Client: The target is a ribosome-associated protein from Betaproteobacteria: MSIVIEVRGDHIQLDQALKTTGLCHSGGFAHAEIEAGRVEVDGSVELRKRAKLRPGQRIAYGGETIELVAPKAS

The starting antibody Fv is: VH: QVQLVQSGAEVKKPGSSVKVSCKASGGTSSYDASSWVRQAPGQGLEYLGWIVVNFIVYKYNEKFKGRVTITADKSTSTAYMELSSLRSEDTAVYYCARSYHSDYYFRQARYWGQGTMVTVSS VL: DVVMTQSPLSLPVTLGQPASISCRSSQSLPYYYRGYDLYWFQQRPGQSPRRLIYKVSNRDSGVPDRFSGSGSGTDFTLKISRVEAEDVGVYYCMQVFQTPYTFGQGTKLEIK

Folding the sequences together gives this model.
């Protein structure tokens, strides 16, 4: 199964997604990994450190996949 | 120093579900991760999954094929693990574990609960 | 999945003597900021697991300095310089690099 992020607003920034999943231990480390071209969004390398990502998108990094989803209706 | 207190032992029939709670006290943070690990009698440790309590970020072990659900209630500092469609091989002690947020390891299982025995028998 | 293989699985040790536990991963663990994502846990009889070592070689607070960890790549070692009676239990290594996170089978340390 992928790592899942329930996006609570209209977006989450790429660096925040890498930090909140624990794949990157700090914002600075996340920025360096993104700038090095090691992070893909929806199958393409993403170099924008604070790219706004929304439900339905996927991130690939470090052998992991992150799925962004809408919050579940209760 | 974080203390984790889990709900009591349960005896369940095959096909039913169990939900184990884990209440944290002492020094929790917004990046705390709640992890769940089980140990069948006489066996080693098996990782079930984790959730970051304040951000609703989670990952489950694929072995459980959607039978595991990990949730959290940040207002009570309590995490929950629910295992559905129980089988006899699910008989185990279930542990919750947590890490304080740090710059590098909030999923490290630094603090452990006392364990909850779940027995699945017909 | 990354398979963690411990050796030995059973380790009888004379009180006061050193002990060494090996953990080998099926894939090379990457070197990240400040080390590898390799951890050691101790489970004393009847107790919950307790983290001893994080990131290969860093002792947790309250862990005696007779415990040490080392290694790189695929091969990691936990050493106890002088085994005490309270060290009886099962020791597990764990990788936190690739999901599912996995433990070694455990090494049961006993006083002979």
């Amino acid at each position: 199964m992928s790592i899942v992020i329930e996006v609570r607003g209209d977006h989450i920034q790429l660096d925040q997604a890498l930090k909140t999943t624990g794949l990157c231990h700090s914002g600075g480390f996340a920025h360096a990994e993104i700038e090095a071209g090691r992070v893909e969004v929806d199958g393409s390398v993403e170099l924008r450190k604070r790219a706004k990502l929304r439900p339905g998108q996927r991130i690939a990094y470090g052998g992991e996949t992150i799925e962004l989803v809408a919050p579940k209706a209760s | 120093q974080v203390q984790l207190v889990q709900s009591g032992a349960e005896v369940k029939k095959p096909g039913s579900s169990v939900k184990v709670s884990c209440k944290a006290s002492g020094g929790t943070s917004s990046y705390d991760a709640s992890s769940w690990v089980r140990q069948a009698p006489g066996q080693g440790l098996e990782y079930l999954g984790w959730i970051v309590v304040n951000f609703i970020v989670y990952k489950y072990n694929e072995k459980f094929k959607g039978r595991v659900t990990i949730t959290a209630d940040k207002s009570t500092s309590t995490a929950y693990m629910e295992l559905s469609s129980l089988r006899s091989e699910d008989t185990a002690v279930y542990y919750c574990a947590r890490s304080y947020h740090s710059d590098y390891y909030f999923r490290q299982a630094r603090y452990w609960g006392q364990g909850t025995m779940v027995t699945v028998s017909s | 999945d990354v398979v963690m293989t411990q050796s030995p699985l059973s380790l009888p040790v004379t009180l006061g003597q050193p002990a060494s536990i090996s953990c080998r991963s099926s894939q090379s663990l990457p070197y990240y900021y400040r080390g590898y994502d390799l951890y050691w846990f101790q489970q004393r009889p009847g107790q919950s697991p307790r983290r001893l070592i994080y990131k290969v070689s860093n002792r947790d607070s309250g862990v005696p300095d007779r415990f040490s960890g080392s290694g790189s790549g695929t091969d990691f070692t936990l050493k106890i310089s002088r085994v005490e009676a309270e060290d009886v239990g099962v020791y597990y290594c764990m990788q936190v690099f690739q999901t599912p996170y996995t433990f070694g089978q455990g090494t049961k340390l006993e006083i002979k």

Consultant: All structures here, and all verdicts on whether binding rises, falls or holds, are computed rather than measured.

Client: Numbering each chain sequentially, what affinity change is expected for VH Y104L with F106M?

Consultant: None to speak of, so the parent sequence stays. In CDR-H3, position 104 trades a faint contact with target H25 for one with G22. Position 106 stops packing against target T21 and G22, suggesting that packing is dispensable.

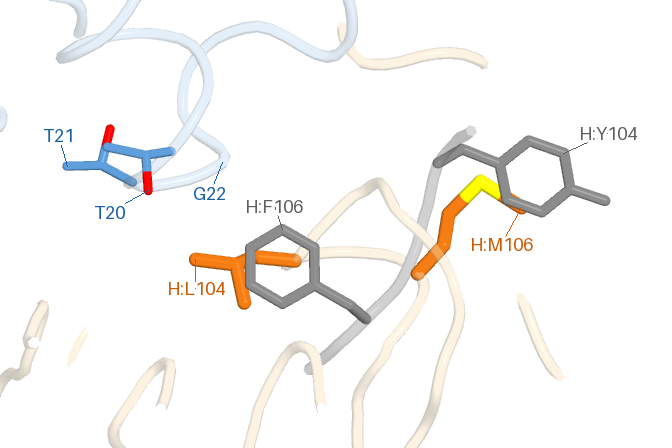
VH F106M and Y104L near target T20, T21 and G22, with the old binder overlaid on the new pose (old side chains gray, new orange, target blue). In every panel, a dashed line is a polar contact in that particular model; a bond that most other predictions lack is treated as absent in the text.

Client: Is VL Y32S with Q98R deleterious to binding?

Consultant: No, it is predicted to be advantageous, and both mutations carry forward. Position 32 makes no lasting contact either way, while 98 shifts from grazing target E64 to grazing G63. These contacts don't explain the gain.

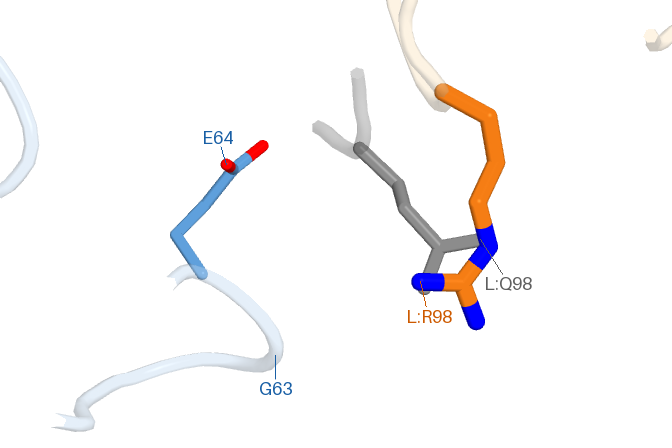
VL Q98R beside target G63 and E64.

Client: Up, down or flat: binding after VH H101I?

Consultant: Down, by prediction. Histidine hydrogen-bonds to the backbone of target K19, which isoleucine's side chain cannot do; it merely brushes T20. VH Y31 also loses its packing on target K19 and T20.

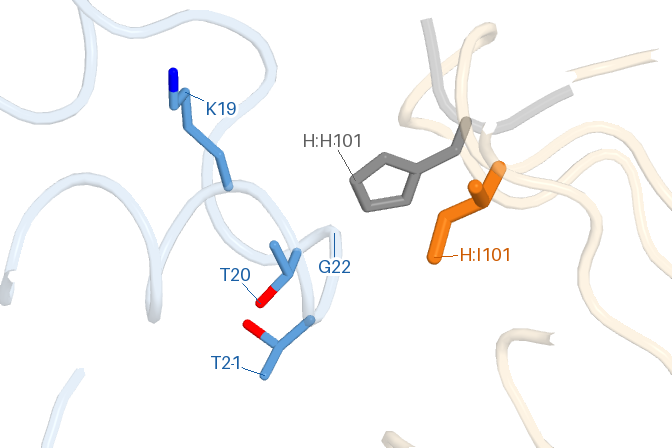
VH H101I with target K19 through G22.

Client: Are VH I56N and F106T with VL Y33V and T99S likely to make the binder stickier?

Consultant: Yes, likely stickier, and this becomes the parent sequence. VH N56 keeps the backbone pairing with target E6 and replaces packing with another hydrogen bond; VH Y58 also bonds to E6. Meanwhile, VH 106 leaves target G22, VL 33 gives up bonds to target L23 and Y61 and packing on F29, and VL 99 loosens from target M1. Polar partners may suit the acidic E6, but no single mutation can take credit.

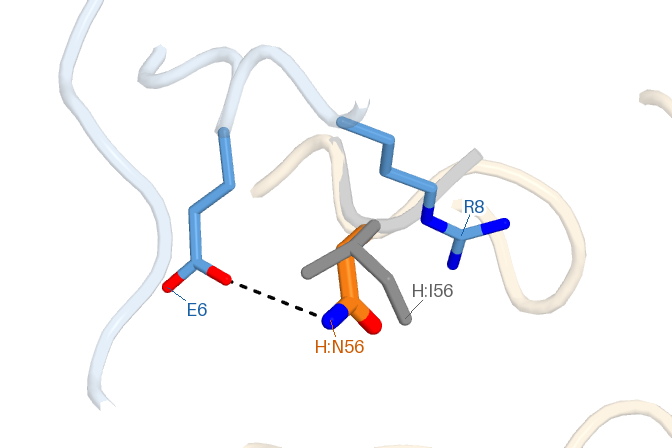
VH I56N beside target E6 and R8.

Client: What is the expected affinity change for VH K59R and Y104D with VL V33D and R34S?

Consultant: A decrease. VH R59 keeps the salt bridge to target E64 but loses packing on M1 and S2. VH D104 loosens from target H25, VL D33 remains marginal, and VL S34 drops a faint contact with target L23. New packing by VH Y105 apparently cannot compensate.

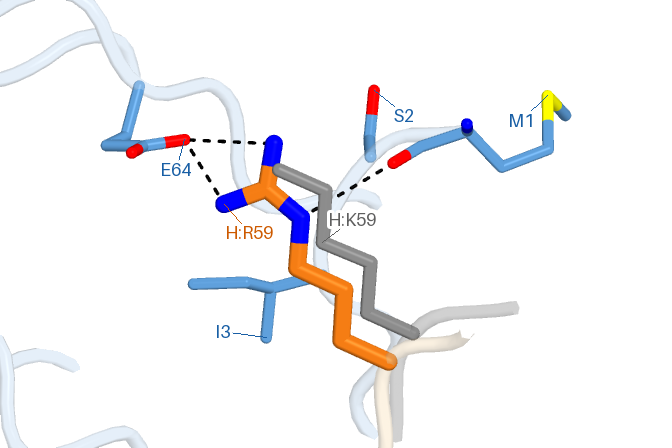
VH K59R with target M1, S2, I3 and E64.

Client: Is VH T106Y deleterious?

Consultant: Yes, it is predicted to be. Tyrosine packs against target T21 and G22, where threonine has no stable contact, but VH Y31 loses a hydrogen bond to target K19. Filling this space may disturb neighboring contacts.

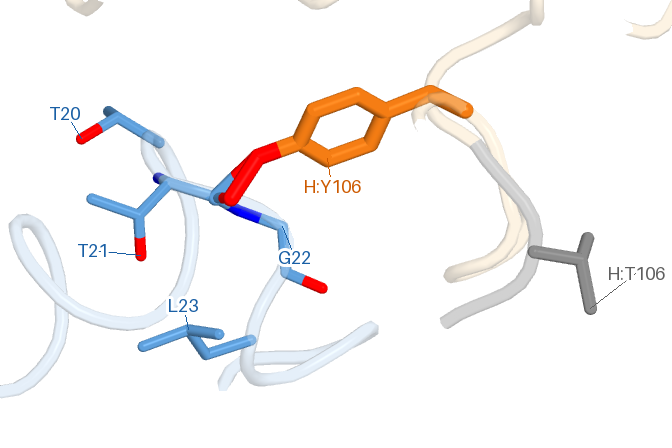
VH T106Y, old binder overlaid on the new pose, with target T20 through L23.

Client: Is binding up, down or flat after VH Y104V with VL V33W?

Consultant: Flat, as modelled, so neither is kept. VH 104 loses its packing on target H25, while the VL tryptophan settles against H25 and F29. One aromatic contact may offset the other.

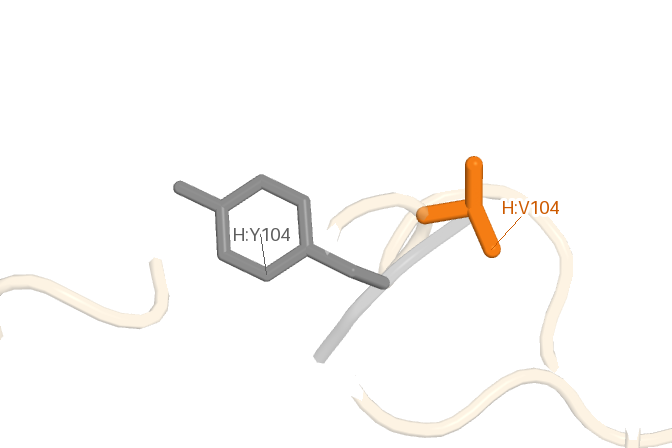
VH Y104V, with the old binder overlaid on the new pose.

Client: Is VL R34G likely to make the binder stickier?

Consultant: No, likely less sticky. A light touch on target L23 disappears, as does the extra hydrogen bond from VH Y58 to target E6. Glycine may loosen CDR-L1, though the local contacts explain little.

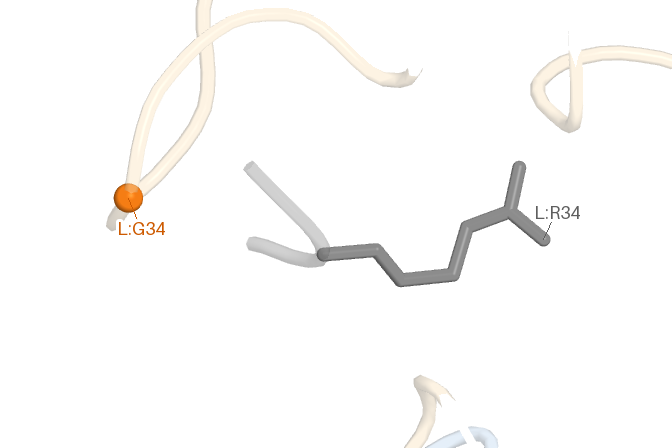
VL R34G, with the old binder overlaid on the new pose.

Client: What affinity change is expected for VL P100Q?

Consultant: An increase, and it joins the parent sequence. Neither residue holds the target, but VH H101 gains packing and a hydrogen bond to the backbone of target G22, while VH Y31 loses its bond to target K19. Removing proline may let the loops settle differently.

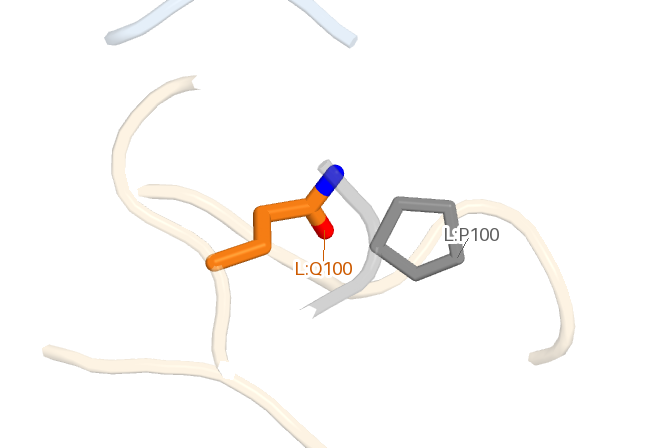
VL P100Q, with the old binder overlaid on the new pose.

Client: Does VH V57I with Y104N harm binding?

Consultant: Yes, according to the prediction. Like valine, VH I57 rests on target I5, T20 and T21, but VH N104 loses the ring's contact with target H25. VH H101 also loses its bond to target K19, and VH K59 its packing on target M1. Either mutation could be responsible.

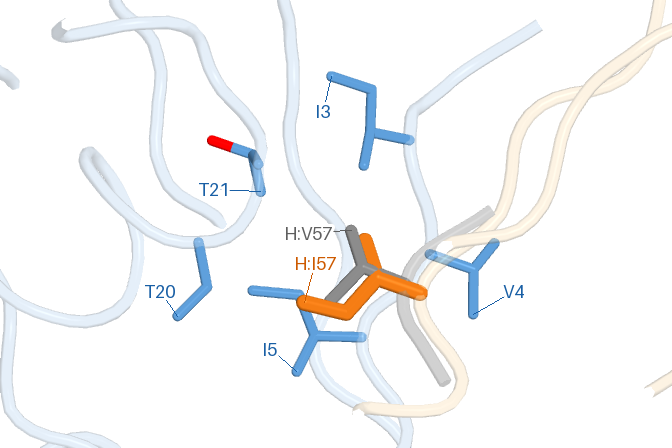
VH V57I with target I5, T20 and T21.

Client: Up, down or flat after VH A33V, V57A and R107F with VL R34G?

Consultant: Predicted binding is sharply down. VH A57 only skims the target, probably too short to fill valine's place. VL 34 loses the hydrogen bond and packing it now has with target H25, and VH 107 its slight contact with target T21 and G22. VH 33 has no stable contact either way.

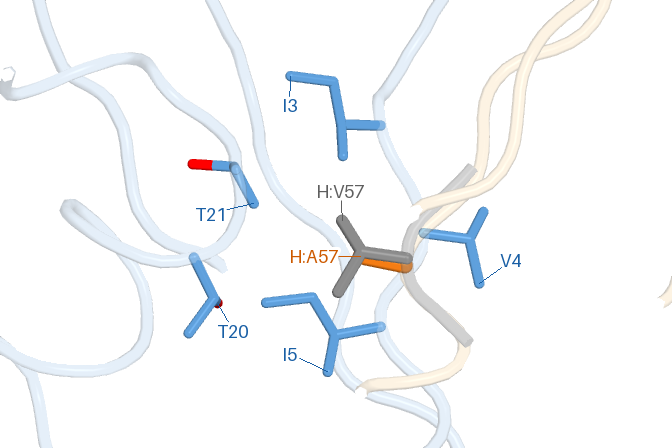
VH V57A with target I5, T20 and T21.

Client: Is a candidate with VH Y31E, V57I and Y58E plus VL S99G likely to be stickier?

Consultant: No, likely far less sticky, and no reliable pose emerges to show new contacts. In the parent sequence, VH Y31 lies against target K19, VH Y58 against target V4 and E6, and VL S99 bonds to target E64. Glutamate at 58 might repel E6, but that is conjecture.

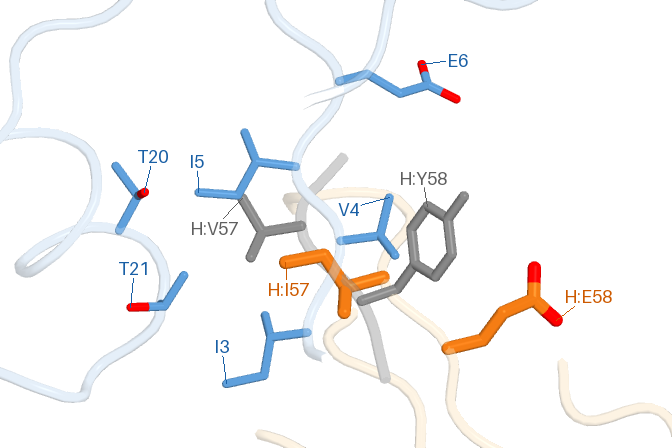
VH V57I and Y58E with target I3 through E6, T20 and T21.

Client: How is affinity expected to change with VH V52A?

Consultant: It is expected to decrease. Both residues just graze target T20, and VH Y31 even gains a bond to target K19, so the contacts leave this unexplained.

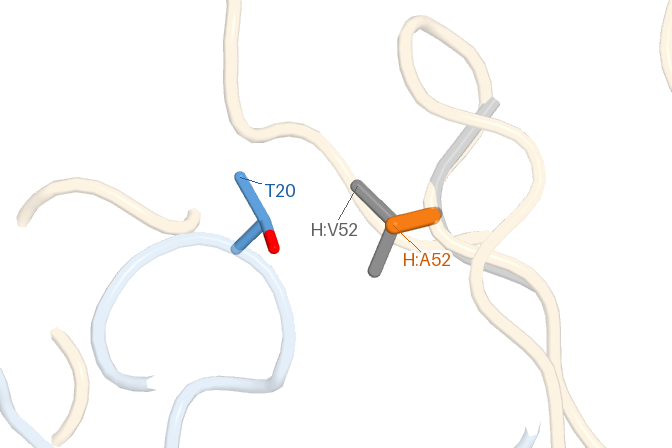
VH V52A beside target T20.

Client: Is VH N56G with Y105F deleterious?

Consultant: No, it is computed to be neutral, and neither is kept. Glycine loses packing on target E6 but preserves the backbone pairing, which needs no side chain. VH F105 newly brushes target G22 and L23, while VH H101 loses its bonds to target K19 and G22 with no apparent net cost.

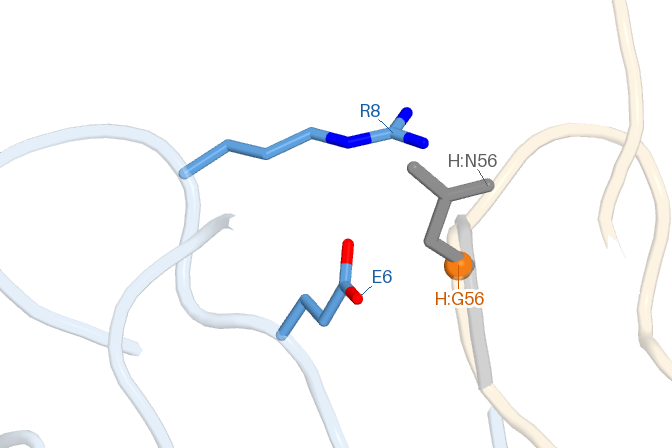
VH N56G beside target E6 and R8.

Client: Up, down or flat after VH F55Q and N56Q with VL R34F and R98Y?

Consultant: Far down, as modelled. VH Q55 still meets target T20, and VH Q56 retains only the backbone bond to target E6. VL F34 exchanges target H25 for L23, and VL Y98 packs against target G63 and E64. Losing the ring at VH 55 or the hydrogen bond from VL 34 may matter, but neither is isolated.

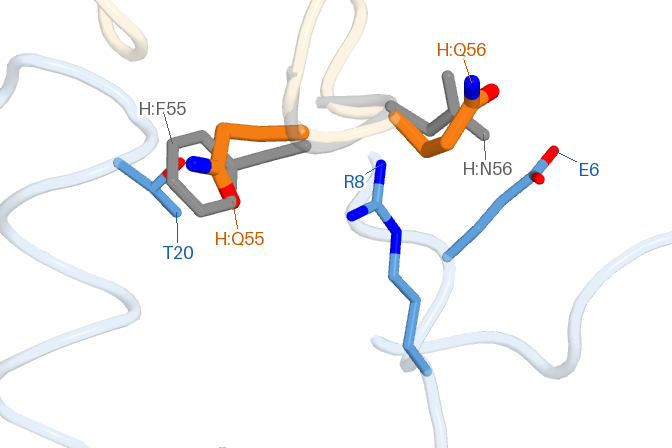
VH N56Q and F55Q with target E6, R8 and T20.

Client: Is VH N56H likely to make the binder stickier?

Consultant: No, likely unchanged, so asparagine stays. Histidine keeps the backbone bond to target E6, shifts its packing to R8 and hydrogen-bonds there, while VH H101 loses its bond to target K19.

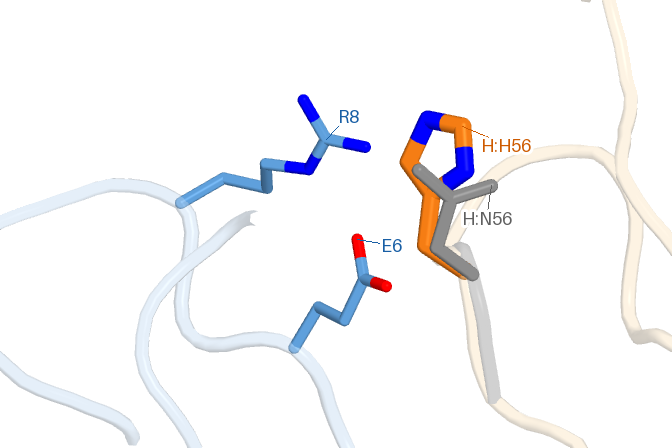
VH N56H beside target E6 and R8.

Client: What is the expected affinity change for VH K59F?

Consultant: A decrease. Phenylalanine still covers target M1, S2 and I3, but forfeits the salt bridge to E64 and the hydrogen bond to M1's backbone. Lysine's charged tip seems to matter.

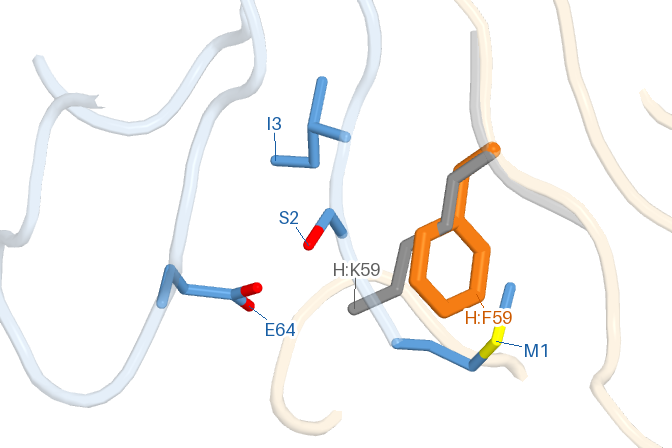
VH K59F with target M1, S2, I3 and E64.

Client: Which candidate is best overall?

Consultant: The one carrying VH I56N and F106T with VL Y32S, Y33V, Q98R, T99S and P100Q. It is predicted to bind far better than the start, with a confidently modelled interface: VH: QVQLVQSGAEVKKPGSSVKVSCKASGGTSSYDASSWVRQAPGQGLEYLGWIVVNFNVYKYNEKFKGRVTITADKSTSTAYMELSSLRSEDTAVYYCARSYHSDYYTRQARYWGQGTMVTVSS VL: DVVMTQSPLSLPVTLGQPASISCRSSQSLPYSVRGYDLYWFQQRPGQSPRRLIYKVSNRDSGVPDRFSGSGSGTDFTLKISRVEAEDVGVYYCMQVFRSQYTFGQGTKLEIK

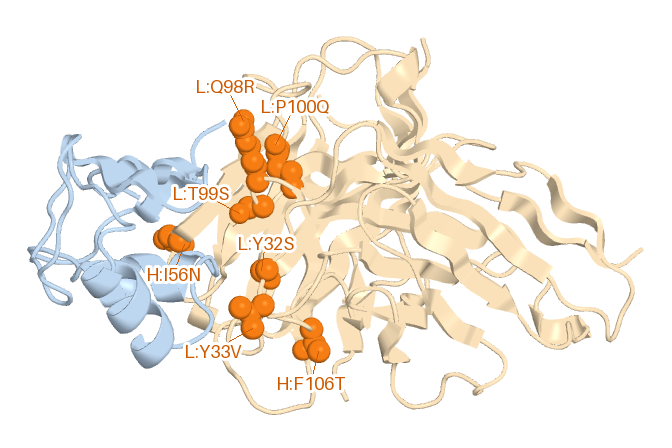
The final complex, with the target pale blue, the binder pale orange and mutated side chains as orange spheres.

Client: What does this target want from a binder?

Consultant: The predictions favor a CDR-H2 that pairs its backbone with the target's strand, VH 56 to E6 and VH Y58 to V4. Position 56 accepts asparagine or histidine. Alongside, they favor a compact hydrophobic valine at VH 57 against target I5, T20 and T21, and lysine at VH 59 reaching target M1 and E64. Aromatic VH W50 and F55 cover target I3 and T20.

Elsewhere, the favored side chains can hydrogen-bond: VH H101 to the target backbone at K19 and G22, VL R34 to target H25, and VL S99 to target E64. The predictions argue against isoleucine at VH 101, tyrosine at VH 106, shrinking VH V52, and replacing VH K59 or VL R34. Added packing alone does not reliably improve predicted binding, while a residue with no direct contact, such as VL 100, can.